Nanobody binding to a putative pterin-4-alpha-carbinolamine dehydratase

This site asks a binder to fit two kinds of surface at once: a helix face where hydrocarbon side chains lie among polar ones, and neighboring strands and a loop that offer hydrogen-bonding groups. Covering the hydrocarbon displaces water, but any polar group buried along with it needs a new partner. The target is a putative pterin-4-alpha-carbinolamine dehydratase from Flavobacteriaceae, and the binder is a 126-residue nanobody. All structures and binding changes here are computational predictions, not observations.

Target sequence: MTKLDHAQIENLLQELDGWTYANGSIQKSFIFKDFKEAFSIMTRIAFEAEQQNHHPNWENVYNQLTIKLNTHDVGGITQNDFDLATAIEDITSKG

Starting nanobody: QVQLVESGGGLVQPGGSLRLSCAASGSDFSLHIHGWYRQAPGKQRELVAHITVNGKTGYADSVKGRFTISRDNAKNTVYLQMNSLKPEDTAVYYCNEGDNYYVVGGKLEALGGSSWGQGTQVTVSS

Here is the predicted structure of the unmutated complex.
Amino acid sequence: MTKLDHAQIENLLQELDGWTYANGSIQKSFIFKDFKEAFSIMTRIAFEAEQQNHHPNWENVYNQLTIKLNTHDVGGITQNDFDLATAIEDITSKG
Amino acid sequence: QVQLVESGGGLVQPGGSLRLSCAASGSDFSLHIHGWYRQAPGKQRELVAHITVNGKTGYADSVKGRFTISRDNAKNTVYLQMNSLKPEDTAVYYCNEGDNYYVVGGKLEALGGSSWGQGTQVTVSS
Repeated sequence: MTKLDHAQIENLLQELDGWTYANGSIQKSFIFKDFKEAFSIMTRIAFEAEQQNHHPNWENVYNQLTIKLNTHDVGGITQNDFDLATAIEDITSKG
Repeated sequence: QVQLVESGGGLVQPGGSLRLSCAASGSDFSLHIHGWYRQAPGKQRELVAHITVNGKTGYADSVKGRFTISRDNAKNTVYLQMNSLKPEDTAVYYCNEGDNYYVVGGKLEALGGSSWGQGTQVTVSS
């Protein structure tokens, strides 16, 4: 598991829509129709995170969900963070 | 610390054009989403345009087709080209570099906690 440098992070962020890098994490926030939709999406993400054995740092307030990803073992960003971000995009774009 | 300096505002006649610039310092410029916001007196600040890390752009309906956001990563600068200006475009324009944006109906909006500059005044009147 290899910590990515800024150039690698920049290149991988080109593959994602709406994700940013800040404070040692990649992150994106979402607004859903209501709490039921937000919770349903979080549940689907939770199953994927467990399958990947990589878990988000996230916060939900009603219909808002903020997801932050990093890899604590290396103190930075790894491909695991981008793999989970990609799965999150697949889940949230299915609408 | 991120510092943002807006410039390029001024007084212009209806139908005229202006190009706003936002110089950013002290940040990983190419890794952030950038936006232009505006605030007219007595109104809430509203998103005008944004550009994502992967270069996708979005615009408020009121400015679509008239305004173009762009950026130059080598100069750490974001631009807003404003054409066909109308009196209702009169406002203070602010740039924003944010790490916390959300999608509402396919549009990105800042959630706050971002750095803001002092703004640049745009006045459209005959």

Numbering is sequential along each chain and follows no antibody scheme. At the start, the binder's CDR1 loop lies against the target's helix (Ile9, Glu10, Leu13) and its Gly18, Thr20 and Tyr21, while CDR2 reaches target residues from Leu13 to Asp17. Every edit is to the binder, and each variant is built on the running best and compared with it.

The first variant changes Leu31 to Ile and Asp99 to Glu. Leu31, in CDR1, rests on the target's Ile9, Glu10, Leu13 and Tyr21 and shares a backbone hydrogen bond with that tyrosine. Asp99, in CDR3, grazes target Thr20, Ala22 and Gln27. Against the target, these edits make for a worse predicted binder and are dropped. No reliable pose emerges. Isoleucine branches closer to the backbone and may fit less well, though the longer acid could also be responsible.

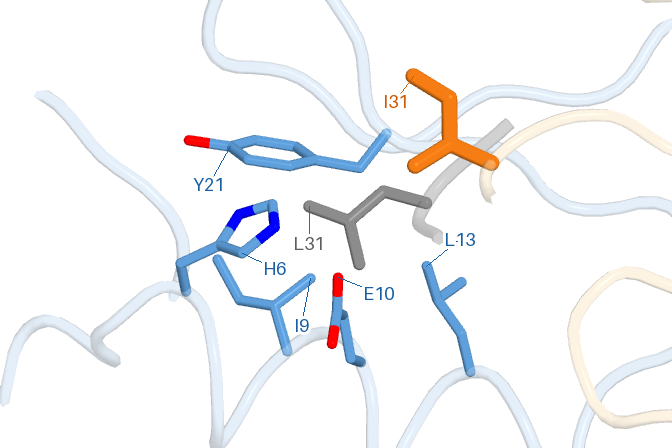
Leu31 to Ile beside target His6, Ile9, Glu10, Leu13 and Tyr21, with the old side chain gray, the new one orange and target residues blue. These views use one predicted model apiece and draw its polar contacts as dashes; the description keeps to bonds found in a majority of the models.

Next come Asn54 to Gly in CDR2 and Val104 to Leu in CDR3. Asn54 lies against target Gln14 and hydrogen-bonds to the backbone of target Leu16, while Val104 just reaches target Ile31. The variant shows better predicted binding and becomes the running best. Both new residues make only glancing contact, but CDR1 gains: Ser27 bonds to target His6, Asp28 meets target Tyr21 and Ile33 bonds to target Thr20. CDR2 loses some contact, so a more flexible turn there may let CDR1 settle.

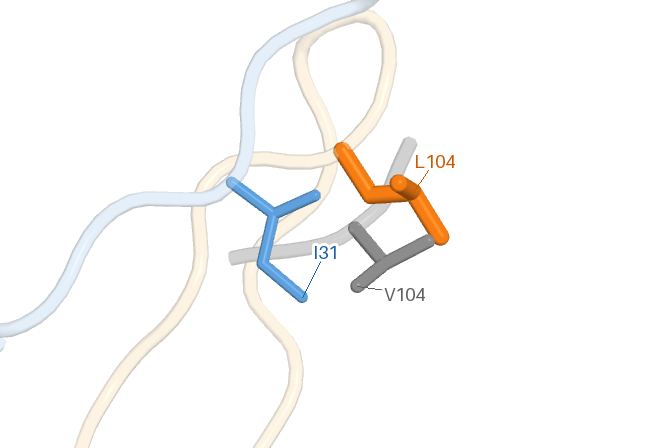
Val104 to Leu beside target Ile31.

Another variant pairs Asp28 to Ser with Leu31 to Lys. Asp28 leans on target Tyr21, and Leu31 now touches target His6 as well as its earlier neighbors. The pair likely disfavors complex formation strongly and is not kept. The model cannot place the binder with confidence. A charge in the leucine's largely nonpolar niche is a plausible cause.

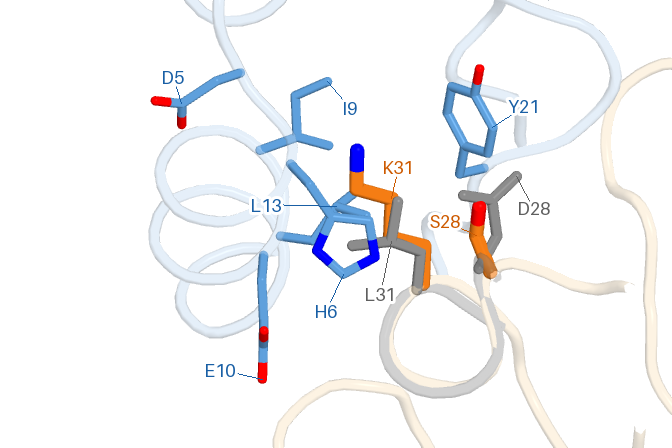
Leu31 to Lys and Asp28 to Ser, with target His6, Ile9, Glu10, Leu13 and Tyr21.

Asp28 to Ser is also tried with Ser30 to Trp, at a serine that hydrogen-bonds to target Glu10. Computationally, this binder compares very unfavorably with the running best and is discarded. Its pose is uncertain. Tryptophan replaces a small hydroxyl donor with a bulky ring, though losing Asp28 may matter too.

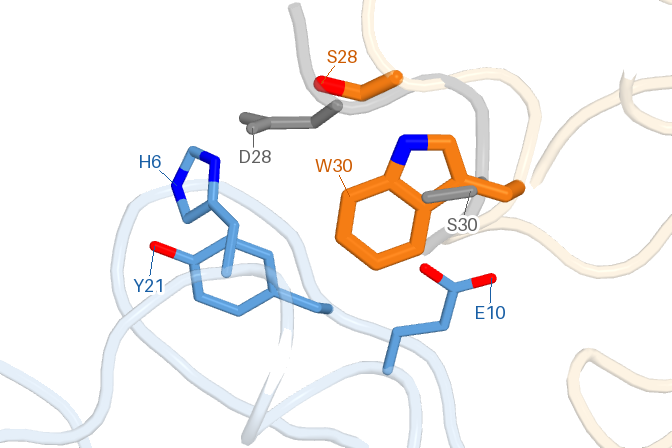
Ser30 to Trp and Asp28 to Ser, with target His6, Glu10 and Tyr21.

Leu31 to Tyr alters the residue lodged between the target's helix and Tyr21, and Leu108 to Val alters a CDR3 residue with no lasting target contact. Together they make for a much worse predicted binder, with no dependable pose, and are dropped. Given where the two sit, suspicion falls on the rigid ring, which may be too large for the leucine's space.

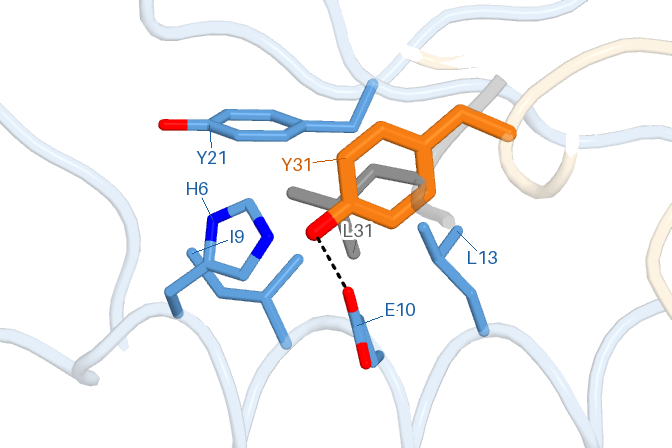
Leu31 to Tyr among target His6, Ile9, Glu10, Leu13 and Tyr21.

In CDR3, Leu104 to Ile and Leu111 to Ile are made together. The former leucine brushes target Ile31, and the latter has no persistent contact. The variant shows essentially unchanged predicted binding, so the running best stands. Ile104 forms a backbone hydrogen bond with target Ile31 and touches target Phe32 and Thr92, while Ile111 rests on target Ile31. These added contacts bring no evident gain.

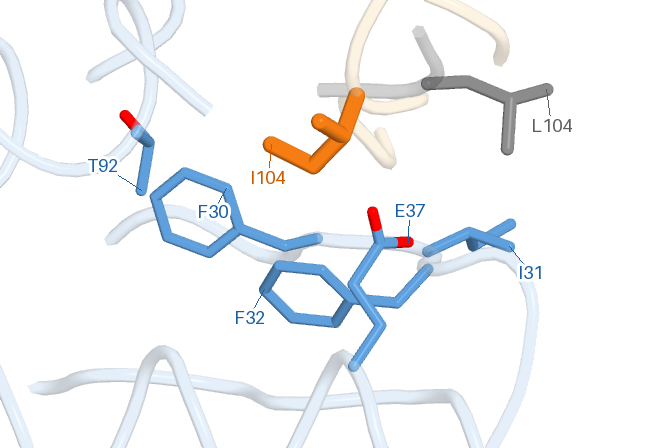
Leu104 to Ile with target Phe30, Ile31, Phe32, Glu37 and Thr92.

The following edits are Ser30 to Asn and Tyr101 to Val. Ser30 bonds to target Glu10, and Tyr101, in CDR3, only skims target Ser29 and Phe30. The pair likely favors complex formation by a large margin, and both are carried forward. Asn30 keeps the bond to Glu10. Val101 lies against target Lys28 and pairs its backbone with target Ser29, while the binder's Gly98 and Asp99 gain backbone bonds to target Thr20 and Gln27. Removing the ring may let CDR3 draw alongside the strand, although the asparagine could share the credit.

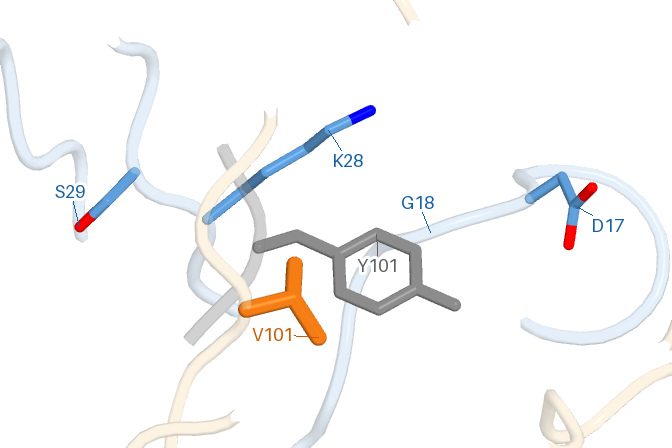
Tyr101 to Val with target Asp17, Gly18, Lys28 and Ser29.

Leu31 to Asn is then combined with Val101 to Ile. The leucine sits against the target's helix and Tyr21, and the valine against its Lys28 and Ser29. Computationally, this binder fares far worse than the running best and is set aside. No trustworthy pose is found. An amide is a poor substitute for hydrocarbon at position 31, and the extra carbon at 101 may add crowding.

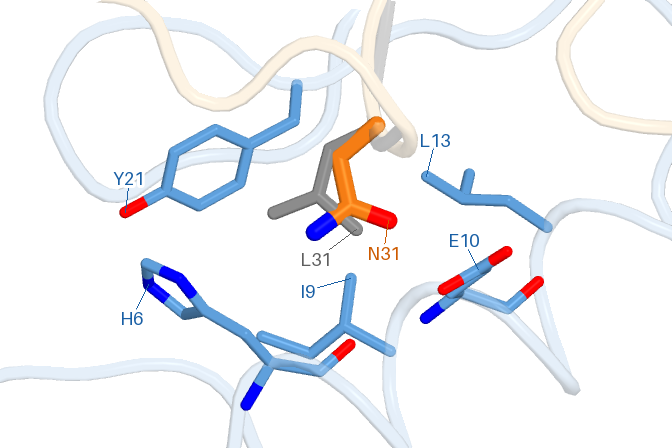
Leu31 to Asn among target His6, Ile9, Glu10, Leu13 and Tyr21.

Val101 to Ser comes with Leu104 to Val, which restores the starting residue. Val101 contacts target Lys28 and Ser29, and Leu104 rests on target Ile31. These edits make for a better predicted binder, the new running best. Ser101 retains the backbone pairing with Ser29 and adds a hydrogen bond to the backbone of target Gly18, while Val104 still reaches Ile31. A small hydroxyl that satisfies a nearby backbone group is the likeliest source of the gain.

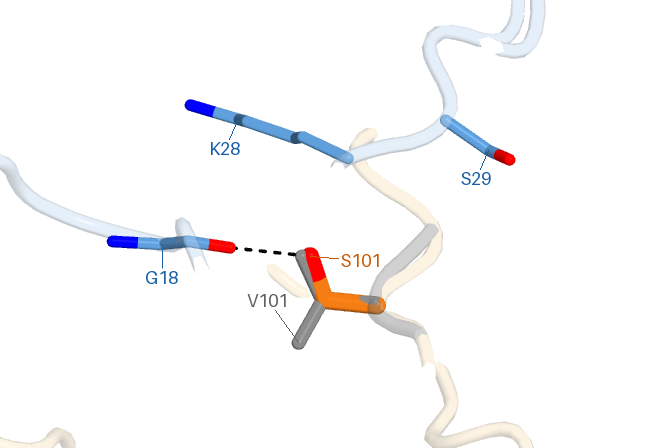
Val101 to Ser with target Gly18, Lys28 and Ser29.

Gly54 to Asn and Ser101 to Tyr both bring back starting residues. Gly54 hardly meets target Gln14, whereas Ser101 bonds to target Gly18 and Ser29. The variant shows much poorer predicted binding, has no reliable pose and is dropped. The ring probably cannot fit where the serine sits, and the asparagine may contribute.

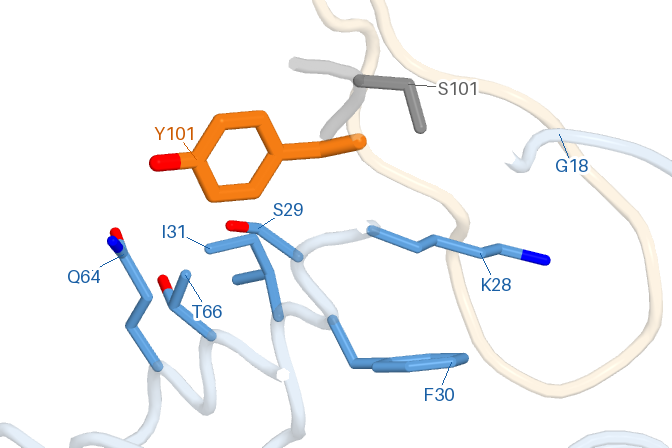
Ser101 to Tyr with target Gly18, Lys28, Ser29, Phe30 and Ile31.

Two adjacent CDR3 residues change next, Asp99 to Pro and Asn100 to His. Asp99 rests on target Ala22, and Asn100 hydrogen-bonds to target Gln27 and Ser29. The edits likely disfavor complex formation heavily and are not retained. Pro99 touches Gln27, but His100 only grazes Ser29, and the binder's Gly98 and Ser101 lose their hydrogen bonds to the target. Proline's constrained backbone or histidine's different shape may pull the loop out of alignment.

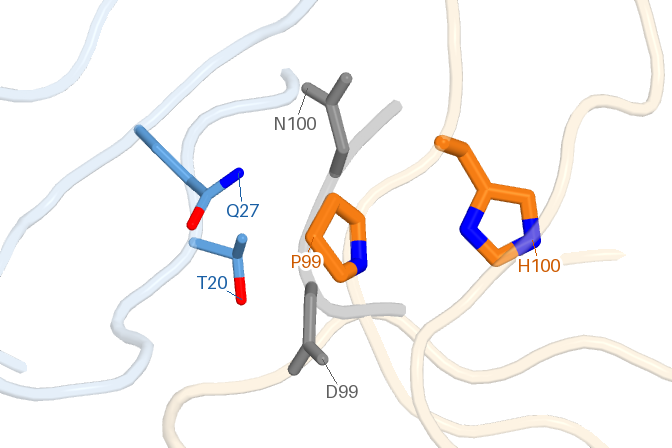
Asn100 to His and Asp99 to Pro, with target Thr20 and Gln27.

Gly54 to Asn is next paired with Asp99 to Glu, at residues that skim target Gln14 and rest on target Ala22, respectively. Computationally, this binder falls far below the running best and is discarded. Asn54 bonds to target Leu16 and Asp17, and Glu99 to target Gln27, yet the binder's Ile33 and Gly98 both lose their backbone bonds to target Thr20. The new side-chain bonds seem to come at the cost of a better overall seating.

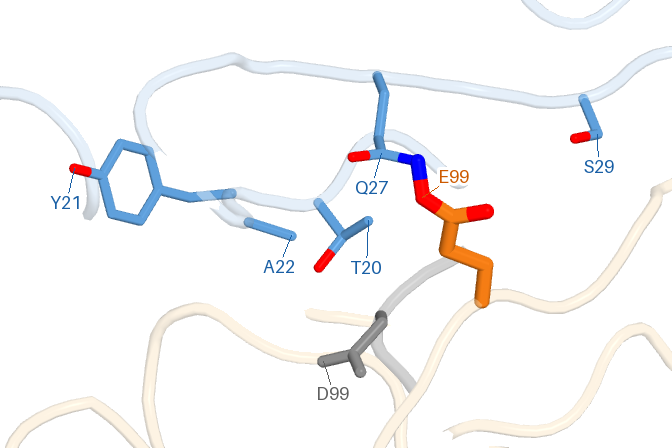
Asp99 to Glu with target Thr20, Tyr21, Ala22, Gln27 and Ser29.

Ser101 to Phe is made alongside Tyr102 to Met. The serine bonds to target Gly18 and Ser29, and the tyrosine lies over target Ser29 and Gln64. The result is a much worse predicted binder with no credible pose, and neither edit stays. Phenylalanine adds bulk and lacks the hydroxyl, while methionine gives up a flat packing surface; either could be costly.

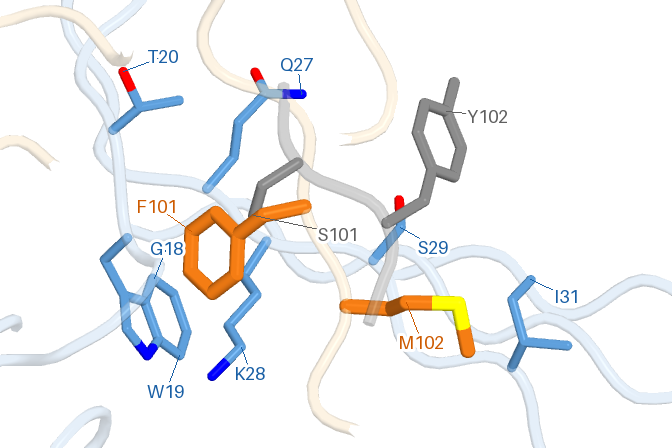
Ser101 to Phe and Tyr102 to Met, with target Gly18, Gln27, Lys28, Ser29 and Ile31.

Leu31 to Ile returns, now with Asp99 to Met. The leucine contacts target His6, Ile9, Glu10 and Tyr21, and the aspartate target Ala22. The variant shows far poorer predicted binding and is dropped. Its placement is unresolved. Position 31 may need leucine's shape as well as its hydrophobicity, but position 99 has again changed with it.

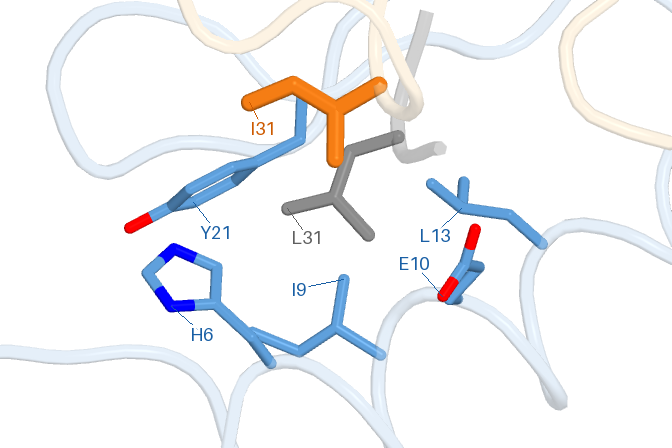
Leu31 to Ile among target His6, Ile9, Glu10, Leu13 and Tyr21.

A further CDR3 variant carries Gly98 to Ala and Val103 to Tyr. Gly98 bonds through its backbone to target Thr20, while Val103 touches target Lys28 and pairs with the backbone of target Ser29 and Ile31. The edits likely favor complex formation and enter the running best. These contacts all survive, and Tyr103 also reaches target Gly18. Its ring may cover surface that glycine leaves open, and alanine may stiffen the loop.

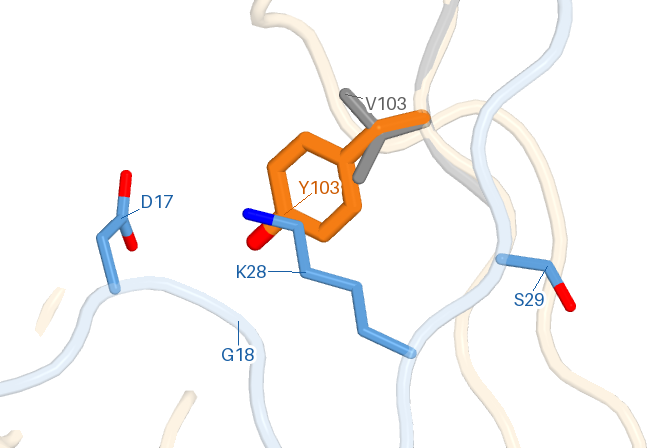
Val103 to Tyr with target Asp17, Gly18, Lys28 and Ser29.

Val53 to Phe, in CDR2, is joined by Asp99 to Asn. Val53 sits on target Leu13 and Gln14, and Asp99 touches target Ala22 and makes a backbone bond to target Gln27. Computationally, this binder compares very poorly with the running best and is not kept. It docks differently, with Phe53 on target His6, Glu10 and Tyr21 and Asn99 making no sustained contact. The ring may be competing for the patch that the binder's Leu31 normally fills.

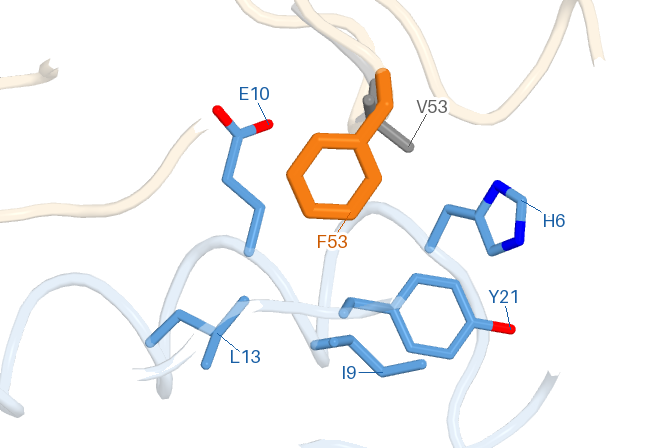
Val53 to Phe with target His6, Ile9, Glu10, Leu13 and Tyr21.

Leu31 to Asn is also combined with Ser101 to Gln, replacing the leucine against the target's helix and the serine bonded to its Gly18 and Ser29. These edits make for a far worse predicted binder, without a convincing pose, and are dropped. One removes hydrophobic packing, and the other probably puts too long a side chain in a tight space.

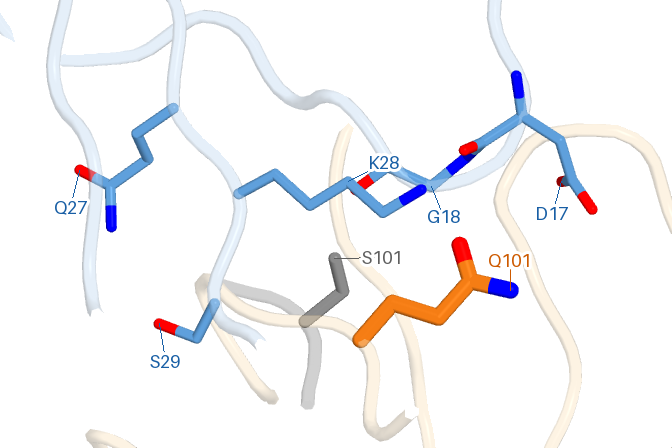
Ser101 to Gln with target Asp17, Gly18, Gln27, Lys28 and Ser29.

The best design overall carries Ser30 to Asn, Asn54 to Gly, Gly98 to Ala, Tyr101 to Ser and Val103 to Tyr. It is predicted to bind far better than the starting nanobody, with a confidently modelled interface.

Final nanobody: QVQLVESGGGLVQPGGSLRLSCAASGSDFNLHIHGWYRQAPGKQRELVAHITVGGKTGYADSVKGRFTISRDNAKNTVYLQMNSLKPEDTAVYYCNEADNSYYVGGKLEALGGSSWGQGTQVTVSS

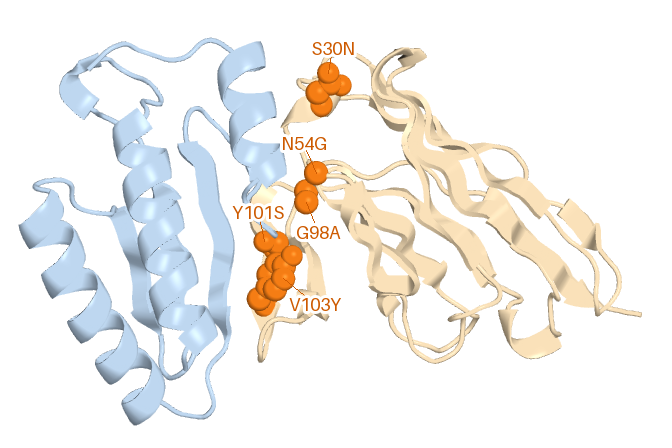
The whole final complex, with the target pale blue, the binder pale orange and side chains that differ from the start as orange spheres.

The predictions favor a binder that holds two patches, though the paired edits leave each single preference an inference. At the helix, they favor leucine at binder position 31 against target Ile9, Leu13 and Tyr21, a small hydrogen-bond donor at 30 for target Glu10, a compact valine at 53 and glycine at 54. Along the strands, they favor backbone bonds from binder positions 33 and 98 to target Thr20, and from 101 and 103 to target Ser29 and Ile31. That arrangement goes with aspartate at 99, asparagine at 100, a small residue at 101 (preferably serine) and tyrosines at 102 and 103, while 104 accepts several aliphatic side chains. They argue against replacing the binder's Leu31 or Asp99, putting bulk at 30, 53 or 101, and adding side-chain contacts at the expense of those backbone bonds.